Point mutations in an antibody Fv directed at a halobacterial output domain

The binder covers a surface made mainly of β-strands, together with an adjoining short, acidic helix, on a halobacterial output domain-containing protein from Halobacteria. The target sequence may represent a single domain of that protein. All structures and effects described here come from computational prediction rather than measurement, and real binding may differ.

Target sequence: MPIQTYRLEVRETDASGIDADVYDAEDMIVASTQVAYEDYGLEAPASRDGSPSAVAEFSTDVTTIDLQFERDDAGFVFRVFGDREEVATVRADDVEWEVD

Starting Fv sequence: VH: QVQLVQSGAEVKKPGASVKVSCKASGYTFTDDIIHWVRQAPGQGLEWMGRINPEYGATKYAPRLQDRVTMTRDTSTSTVYMELSSLRSEDTAVYYCARQDPRTPDYFAVWGQGTTVTVSS VL: DVVMTQSPLSLPVTLGQPASISCKSSQSSGDPRAKLYINWFQQRPGQSPRRLIYKLSNRASGVPDRFSGSGSGTDFTLKISRVEAEDVGVYYCMQGDFSSNTFGQGTRLEIK

A model of the two together, with the target as the first chain:
């Protein structure tokens, strides 16, 4: 496979959770996962000027893209795997994202 | 051997409540979300709601929200679904099923089902 | 609320012939991620449901390659390339997300 550029975007959704999406070079979503804050006993501020986000770009020549997340005691970690190898990661830290 | 084992069949009168249990084994109980799905005789599957066993957080189908309660006991690796104010249309087989919240991997494992019959 | 509409509701098929089941989501202009959460389940008579397809087109472990899932937008399809006697049962599509899950009404597959 030729090398292609991808983008992992991790964004808060209406203060209720986190959407994580991997886009290919044509801006098509090729992998996705979601977090609901209430599933983890969490809340975000009821109002704020903008939703937090984080982005990682990566390039790879794999045939399969998978996206997973893990919860630890400081936040959520979103990992992208290409043919079972980790190719990108983004952290949504509770303190930085003002989630409690 | 990942398994979900449910409690036995129940016969109830209208207006009563029923509490169905679902015991998980073969994996870390708090890693996955447990969903409940019911099926009336000759009918399709209806999603009732779900619980995150680690935090006890629940989400219920809007049509059942006033009558359904889901709880868990982490010491026994068991989830409970309680349905109150039973009606004849609540006669169904009730299933629990698990979801890995870390990926969109839905319902790879189902319980064996619990028949609840509501009759006068 | 998302509604998943299956067709046909009853599907008599001759052994060895192909079968196709359609599932349509009411969320026509909704979340572009919705197709990634399309699942198909098989329920044989007297049994719990069994997952066949997840994430639109991935076969679950132990599912024969004669089963395939596809679709785009709001229209999704389960195909069985050659129906066998063991395929008798009811097939359900489901669209899920982290907050709710919606099943189609089911398609009863029978051998005629």
């Amino acid at each position: 496979m030729p090398i292609q550029t991808y983008r992992l975007e991790v964004r808060e959704t209406d203060a209720s959770g986190i959407d994580a999406d991997v886009y290919d070079a044509e801006d098509m979503i090729v992998a996705s996962t979601q977090v609901a804050y209430e599933d983890y006993g969490l809340e975000a501020p009821a109002s704020r000027d903008g939703s937090p986000s984080a982005v990682a770009e990566f390039s790879t020549d794999v045939t399969t893209i998978d996206l997973q997340f893990e919860r630890d005691d400081a936040g959520f970690v979103f990992r992208v795997f290409g043919d079972r190898e980790e190719v990108a990661t983004v952290r949504a830290d509770d303190v930085e994202w003002e989630v409690d | 051997q990942v398994q979900l084992v449910q409690s036995g069949a129940e016969v109830k009168k209208p207006g009563a409540s029923v509490k169905v249990s679902c015991k998980a084994s073969g994996y870390t109980f708090t890693d996955d979300i447990i969903h409940w799905v019911r099926q009336a005789p000759g009918q399709g599957l209806e999603w009732m709601g779900r619980i995150n066993p680690e935090y006890g957080a629940t989400k219920y189908a809007p049509r059942l929200q006033d009558r359904v309660t889901m709880t868990r006991d982490t010491s026994t690796s068991t989830v409970y679904m309680e349905l109150s104010s039973l009606r004849s249309e609540d006669t169904a087989v009730y299933y629990c099923a698990r979801q890995d919240p870390r990926t969109p991997d839905y319902f790879a494992v189902w319980g064996q089902g619990t028949t609840v019959t509501v009759s006068s | 609320d998302v509604v998943m509409t299956q067709s046909p509701l009853s599907l008599p098929v001759t052994l060895g012939q192909p079968a196709s089941i359609s599932c349509k989501s009411s969320q026509s202009s909704g979340d572009p991620r919705a197709k990634l959460y399309i699942n198909w389940f098989q329920q044989r008579p007297g049994q719990s449901p069994r997952r066949l397809i997840y994430k639109l087109s991935n076969r679950a472990s132990g599912v024969p390659d004669r089963f395939s899932g596809s679709g785009s937008g709001t229209d999704f399809t389960l195909k069985i390339s050659r129906v066998e006697a063991e395929d008798v049962g009811v097939y359900y599509c489901m669209q899920g997300d982290f907050s709710s899950n919606t099943f189609g009404q089911g398609t009863r597959l029978e051998i005629k």

Binder residues carry the prefix H: or L: for the heavy or light chain, and target residues have no prefix. Numbering runs sequentially along each chain and follows no antibody scheme. In the starting model, CDR-H2 faces the helix at Glu38, Asp39 and Tyr40, and CDR-H3 lies against Gln68 and Phe69. The light chain covers the stretch from Ile29 to Ala36 and reaches across to Asp19 and Asp21. Each candidate carries one mutation and is compared with the parent, meaning the best design up to that point.

L:Phe98 to Arg, in CDR-L3, is predicted to strengthen binding greatly. The phenylalanine rests on Gln34 and Ala36. Arginine keeps the Ala36 contact, lies over Gly17, makes a backbone hydrogen bond to Gln34 and forms a salt bridge with Asp19. Elsewhere, H:Arg50 gains a salt bridge with Glu38. A long, flexible cation probably suits this site because it can cross the flat surface at the glycine and reach the carboxylate beyond. This candidate becomes the parent.

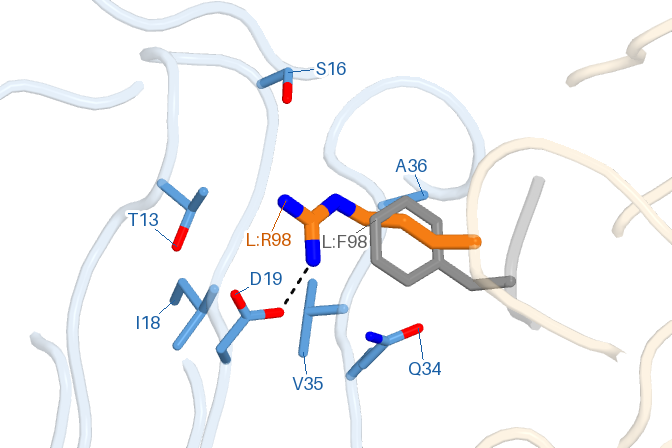
L:Phe98 to Arg, with the old side chain in gray, the new one in orange, and target residues including Asp19, Gln34 and Ala36 in blue. These views use one predicted model apiece and draw its polar contacts as dashes; only those that persist from model to model count as bonds in the text.

L:Arg98 to Lys leaves predicted binding essentially unchanged. Lysine preserves the Asp19 salt bridge and the contacts with Gly17 and Ala36, and it adds a hydrogen bond to Thr13. Reach and positive charge therefore seem to matter more than the guanidinium group itself. The parent keeps arginine.

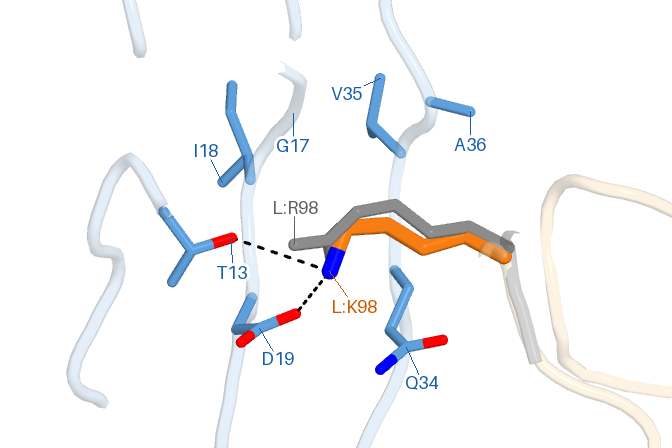
L:Arg98 to Lys, with target Thr13, Gly17 and Asp19.

L:Tyr37 to His, in CDR-L1, gives a large predicted loss. Tyrosine sits against Ser32 and Gln34 and hydrogen bonds to Ser32 and the Thr33 backbone. Histidine only grazes this strand, apparently too short to put a polar group where the hydroxyl lies. The salt bridge between H:Arg50 and Glu38 also disappears.

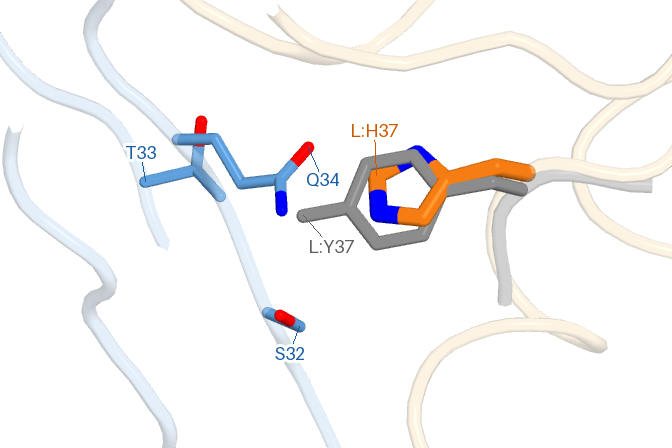
L:Tyr37 to His beside target Ser32, Thr33 and Gln34.

L:Arg98 to Thr is predicted to destabilize the complex severely. This candidate cannot be placed reliably on the target, so its contacts are unknown. A short, neutral side chain would presumably be unable to replace the arginine's link to Asp19.

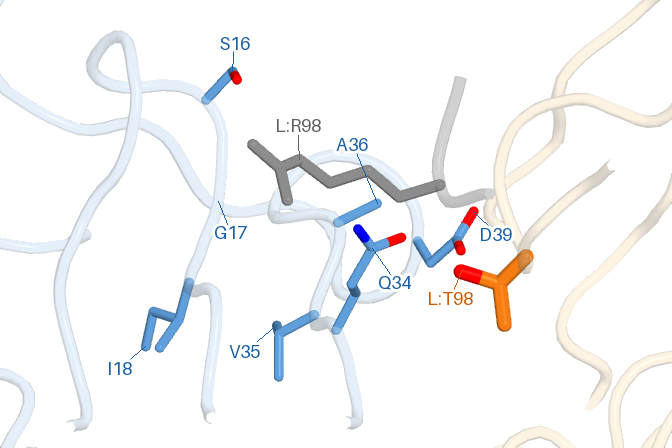
L:Arg98 to Thr, overlaid on the parent's pose, with target Gly17, Gln34 and Ala36.

In CDR-H3, H:Arg102 to Phe is predicted to weaken binding. The arginine lies against Phe69, and the two residues share a hydrogen bond between their backbones. Phenylalanine loses both interactions and settles on Gln68, which suggests that the rigid ring does not fit the loop position needed for main-chain pairing.

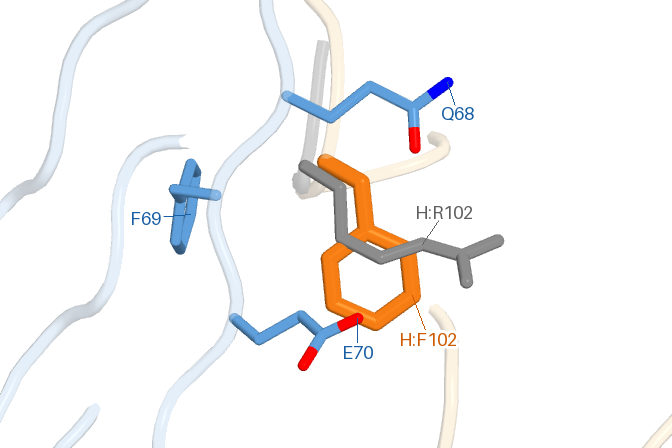
H:Arg102 to Phe near target Gln68, Phe69 and Glu70.

H:Arg102 to Leu brings a large predicted loss. No dependable binding geometry emerges, so the fate of the Phe69 contacts cannot be traced. Taken with the phenylalanine result, this implies that hydrophobicity alone is insufficient here, even opposite an aromatic target residue.

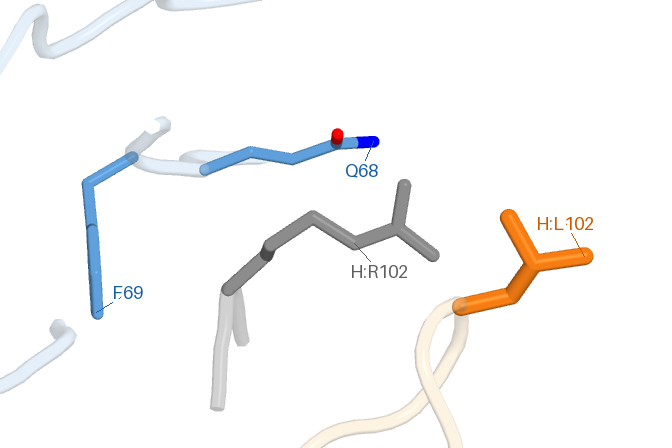
H:Arg102 to Leu, overlaid on the parent's pose, with target Gln68 and Phe69.

H:Pro101 to Ile, one position earlier in CDR-H3, is predicted to weaken binding sharply. Proline makes only glancing contact with the target, whereas isoleucine packs against Tyr40. However, the neighboring H:Arg102 loses its backbone hydrogen bond with Phe69. The proline ring may hold the loop in a shape that is worth more than the added packing.

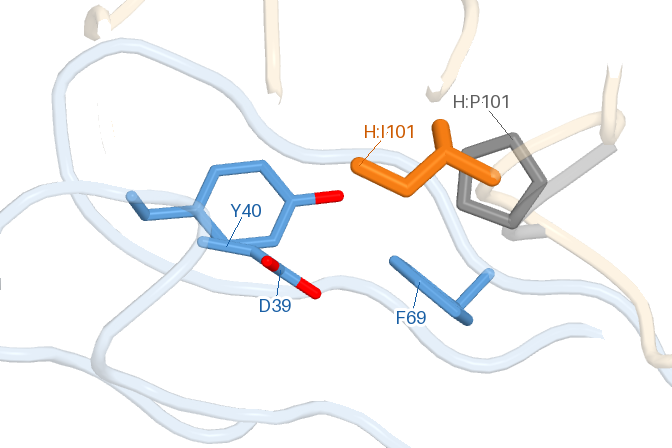
H:Pro101 to Ile, with target Asp39, Tyr40 and Phe69.

In CDR-H2, H:Lys59 to Tyr is predicted to destabilize the complex substantially. Lysine forms a salt bridge with Glu38 on the helix. Tyrosine hydrogen bonds to the same glutamate and also touches Ala36, but Glu38 loses its ionic pairing with both this position and H:Arg50. A neutral donor appears to be a poor substitute for a cation beside this acidic patch.

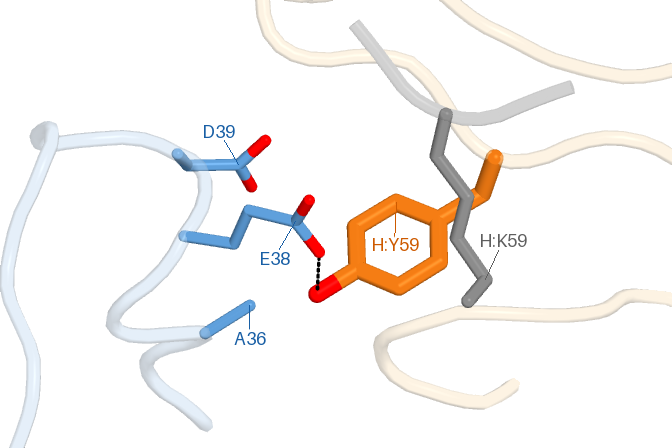
H:Lys59 to Tyr facing target Ala36, Glu38 and Asp39.

L:Arg98 to Met produces a large predicted loss. Methionine fits along Gly17, Gln34, Val35 and Ala36, yet lacks the Asp19 salt bridge and the backbone hydrogen bond to Gln34. Because it resembles lysine in shape and flexibility but is uncharged, the comparison points to charge as the missing property.

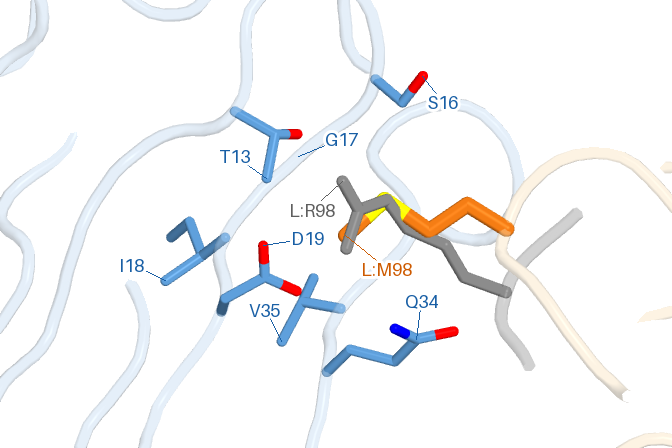
L:Arg98 to Met, with target Gly17, Asp19, Gln34 and Val35.

L:Arg33 to His, in CDR-L1, is predicted to weaken binding. Arginine forms salt bridges with Asp19 and Asp21. Histidine trades these for hydrogen bonds to Arg11 and Asp21, and L:Leu36 loses contact with Ala31. Although the target's own Arg11 is nearby, the paired carboxylates seem to favor a full positive charge over a mostly neutral imidazole.

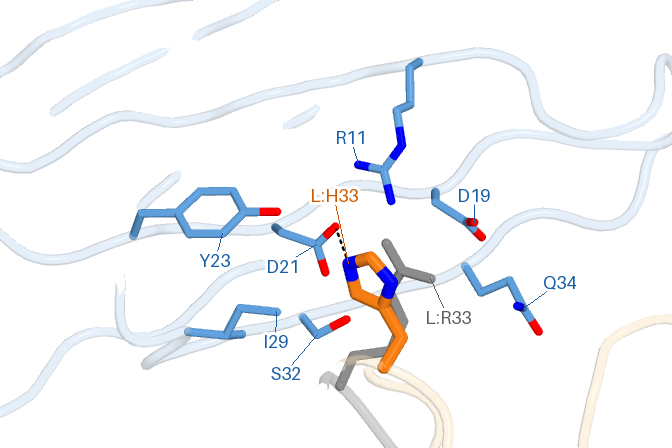
L:Arg33 to His near target Arg11, Asp19 and Asp21.

H:Pro104 to Ser, in CDR-H3, is predicted to stabilize the complex. Proline simply rests on Ser32 and Thr33. Serine hydrogen bonds to Thr33 through both its backbone and its side chain, and also bonds to the Gln34 backbone. Unlike proline, it offers an amide NH and a hydroxyl, and the new bonds probably outweigh the light-chain packing lost at Ala31 and Ser32. The mutation is carried forward alongside L:Arg98.

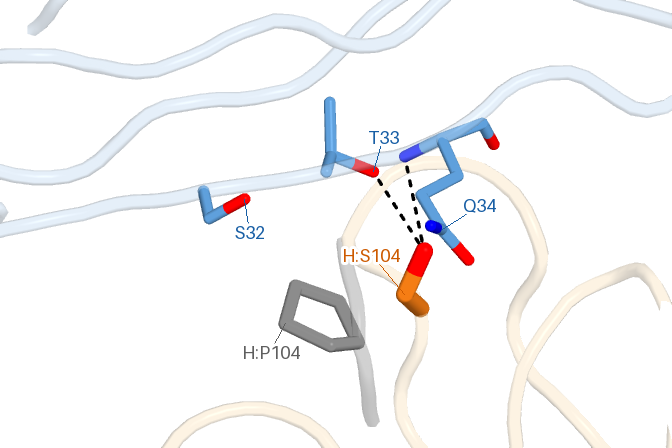
H:Pro104 to Ser against target Ser32, Thr33 and Gln34.

H:Arg50 to Tyr, in CDR-H2, is predicted to weaken binding greatly. In the parent, this arginine pairs with both Glu38 and Asp39. The candidate's placement is too uncertain to interpret, but removal of a charge that serves both acidic residues is a plausible cause.

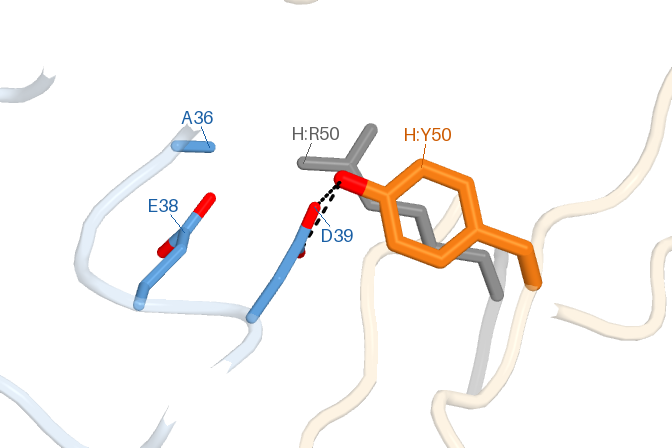
H:Arg50 to Tyr, with target Ala36, Glu38 and Asp39.

With L:Arg98 to Tyr, the result is a predicted loss. The ring lies along Gln34, Val35 and Ala36, and the backbone bond to Gln34 survives. Gone are the Asp19 salt bridge and a hydrogen bond that arginine makes to the Ile18 backbone in this parent, as well as the backbone bond from H:Ser104 to Thr33. Aromatic packing does not appear to compensate.

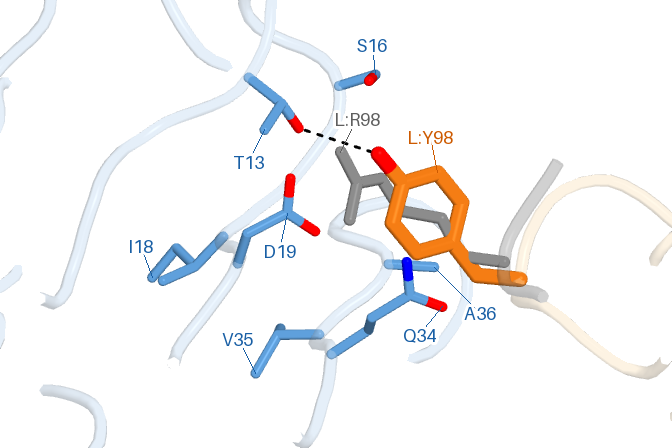
L:Arg98 to Tyr near target Ile18, Asp19, Gln34 and Ala36.

L:Arg98 to Ser is predicted to destabilize the complex strongly. Serine hydrogen bonds to Gln34 but gives up the contacts with Gly17, Ile18, Asp19 and Ala36, and H:Ser104 again loses its backbone bond to Thr33. Polarity without length or charge seems to achieve little at this position.

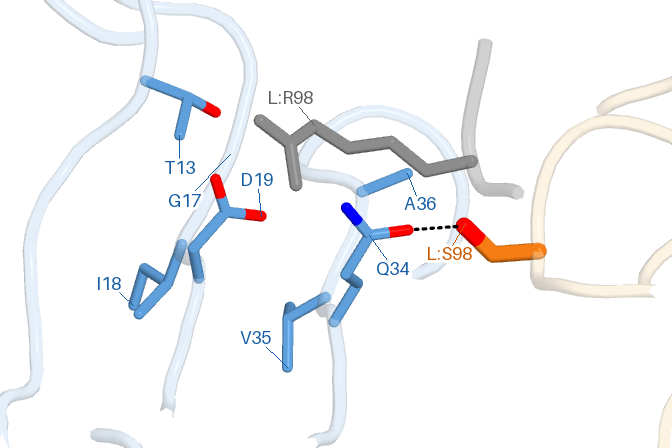
L:Arg98 to Ser, with target Gly17, Asp19 and Gln34.

H:Arg102 to Lys has no appreciable effect on predicted binding. Lysine reproduces the arginine's backbone hydrogen bonds with Thr33 and Phe69 and its packing against Phe69. The contrast with phenylalanine and leucine suggests a preference for a long, flexible, basic side chain, although no salt bridge is seen and the roles of shape and charge cannot be separated. Arginine is retained.

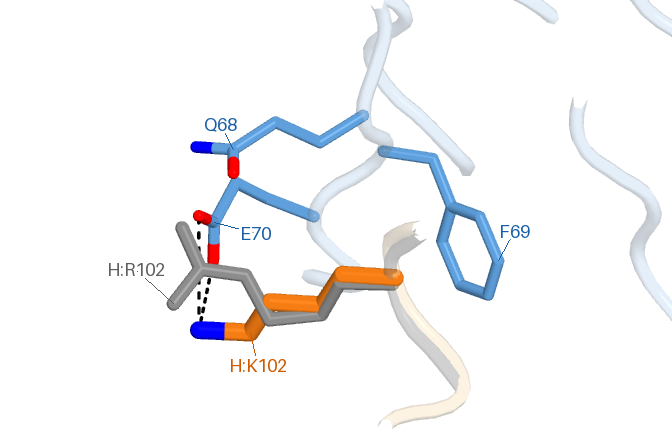
H:Arg102 to Lys beside target Gln68, Phe69 and Glu70.

L:Lys55 to His, in CDR-L2, is predicted to be roughly neutral. Lysine only brushes Ser32, and histidine makes no consistent target contact, as might be expected at the rim of the interface. The parent stays as it is.

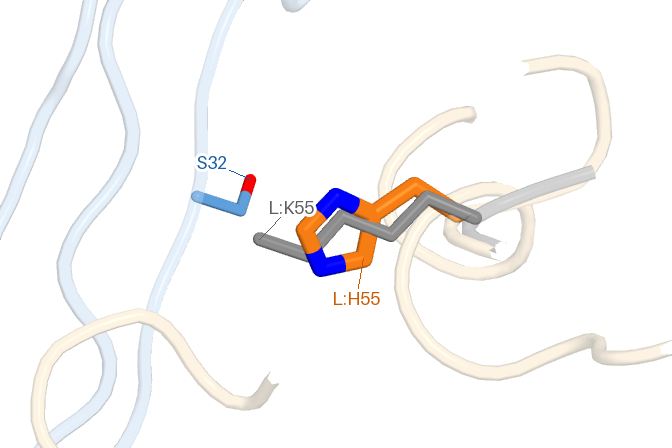
L:Lys55 to His, with target Ser32.

L:Asp97 to Ser, in CDR-L3, yields a predicted gain. Both residues make only marginal contact with Gln34, so direct interactions do not explain the result. Packing is added elsewhere, between H:Ser104 and Thr33, L:Leu36 and Ala31, and L:Tyr37 and Ser32. Removing a negative charge near an acidic target may reduce repulsion or let the surrounding loops settle closer. This candidate becomes the parent.

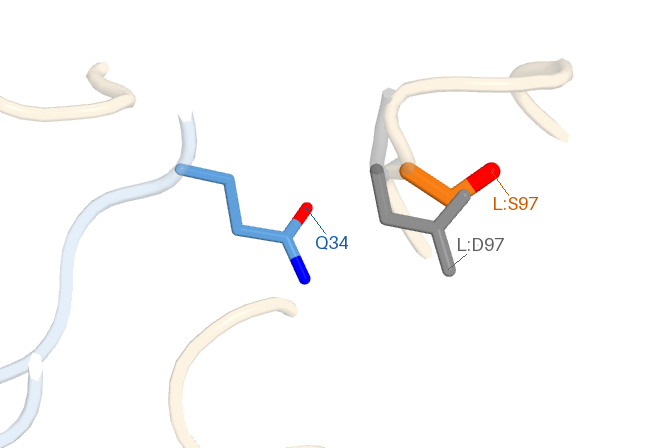
L:Asp97 to Ser near target Gln34.

L:Arg98 to Tyr, now next to L:Ser97, is predicted to weaken binding greatly. Arginine here combines its Asp19 salt bridge with hydrogen bonds to Ser16 and the Val35 backbone, whereas tyrosine merely leans on Gln34 and Ala36. L:Tyr37 also loses its packing on Ser32 and its bond to the Thr33 backbone, which may explain why the penalty is steeper than in the earlier parent.

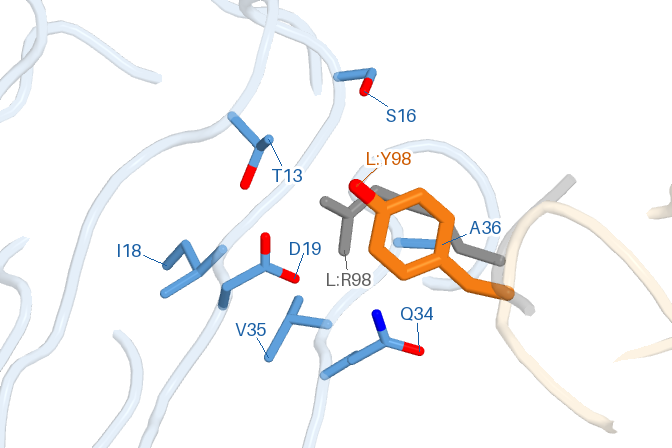
L:Arg98 to Tyr, with target Ser16, Asp19, Gln34, Val35 and Ala36.

The best design overall combines L:Phe98 to Arg, H:Pro104 to Ser and L:Asp97 to Ser. It is predicted to bind much more strongly than the starting Fv, and its interface is modelled with confidence.

Final Fv sequence: VH: QVQLVQSGAEVKKPGASVKVSCKASGYTFTDDIIHWVRQAPGQGLEWMGRINPEYGATKYAPRLQDRVTMTRDTSTSTVYMELSSLRSEDTAVYYCARQDPRTSDYFAVWGQGTTVTVSS VL: DVVMTQSPLSLPVTLGQPASISCKSSQSSGDPRAKLYINWFQQRPGQSPRRLIYKLSNRASGVPDRFSGSGSGTDFTLKISRVEAEDVGVYYCMQGSRSSNTFGQGTRLEIK

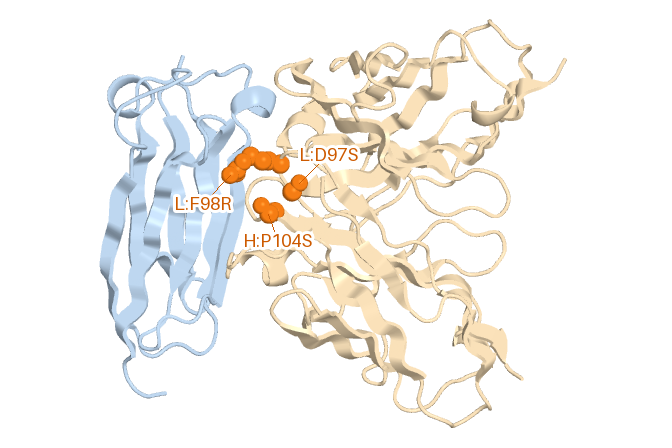
The whole final complex, with the target in pale blue, the binder in pale orange, and the side chains that differ from the start as orange spheres.

Against this target, the predictions favor long, positively charged side chains at two acidic patches. H:Arg50 and H:Lys59 serve the patch formed by Glu38 and Asp39, while L:Arg33 and L:Arg98 serve that formed by Asp19 and Asp21. Lysine does about as well as arginine at L:98, but the aromatic, small polar and methionine alternatives all fall short. The predictions also reward hydrogen bonds to the strand from Ser32 to Gln34, supplied by tyrosine at L:37 and serine at H:104. Main-chain pairing with Phe69 is best supported by arginine or lysine at H:102 with proline at H:101, and neutral serine is preferred to aspartate at L:97. The changes to avoid, on these predictions, are trading a salt bridge for packing or a neutral hydrogen bond, shortening L:Tyr37, and placing bulky hydrophobic residues at H:101 or H:102.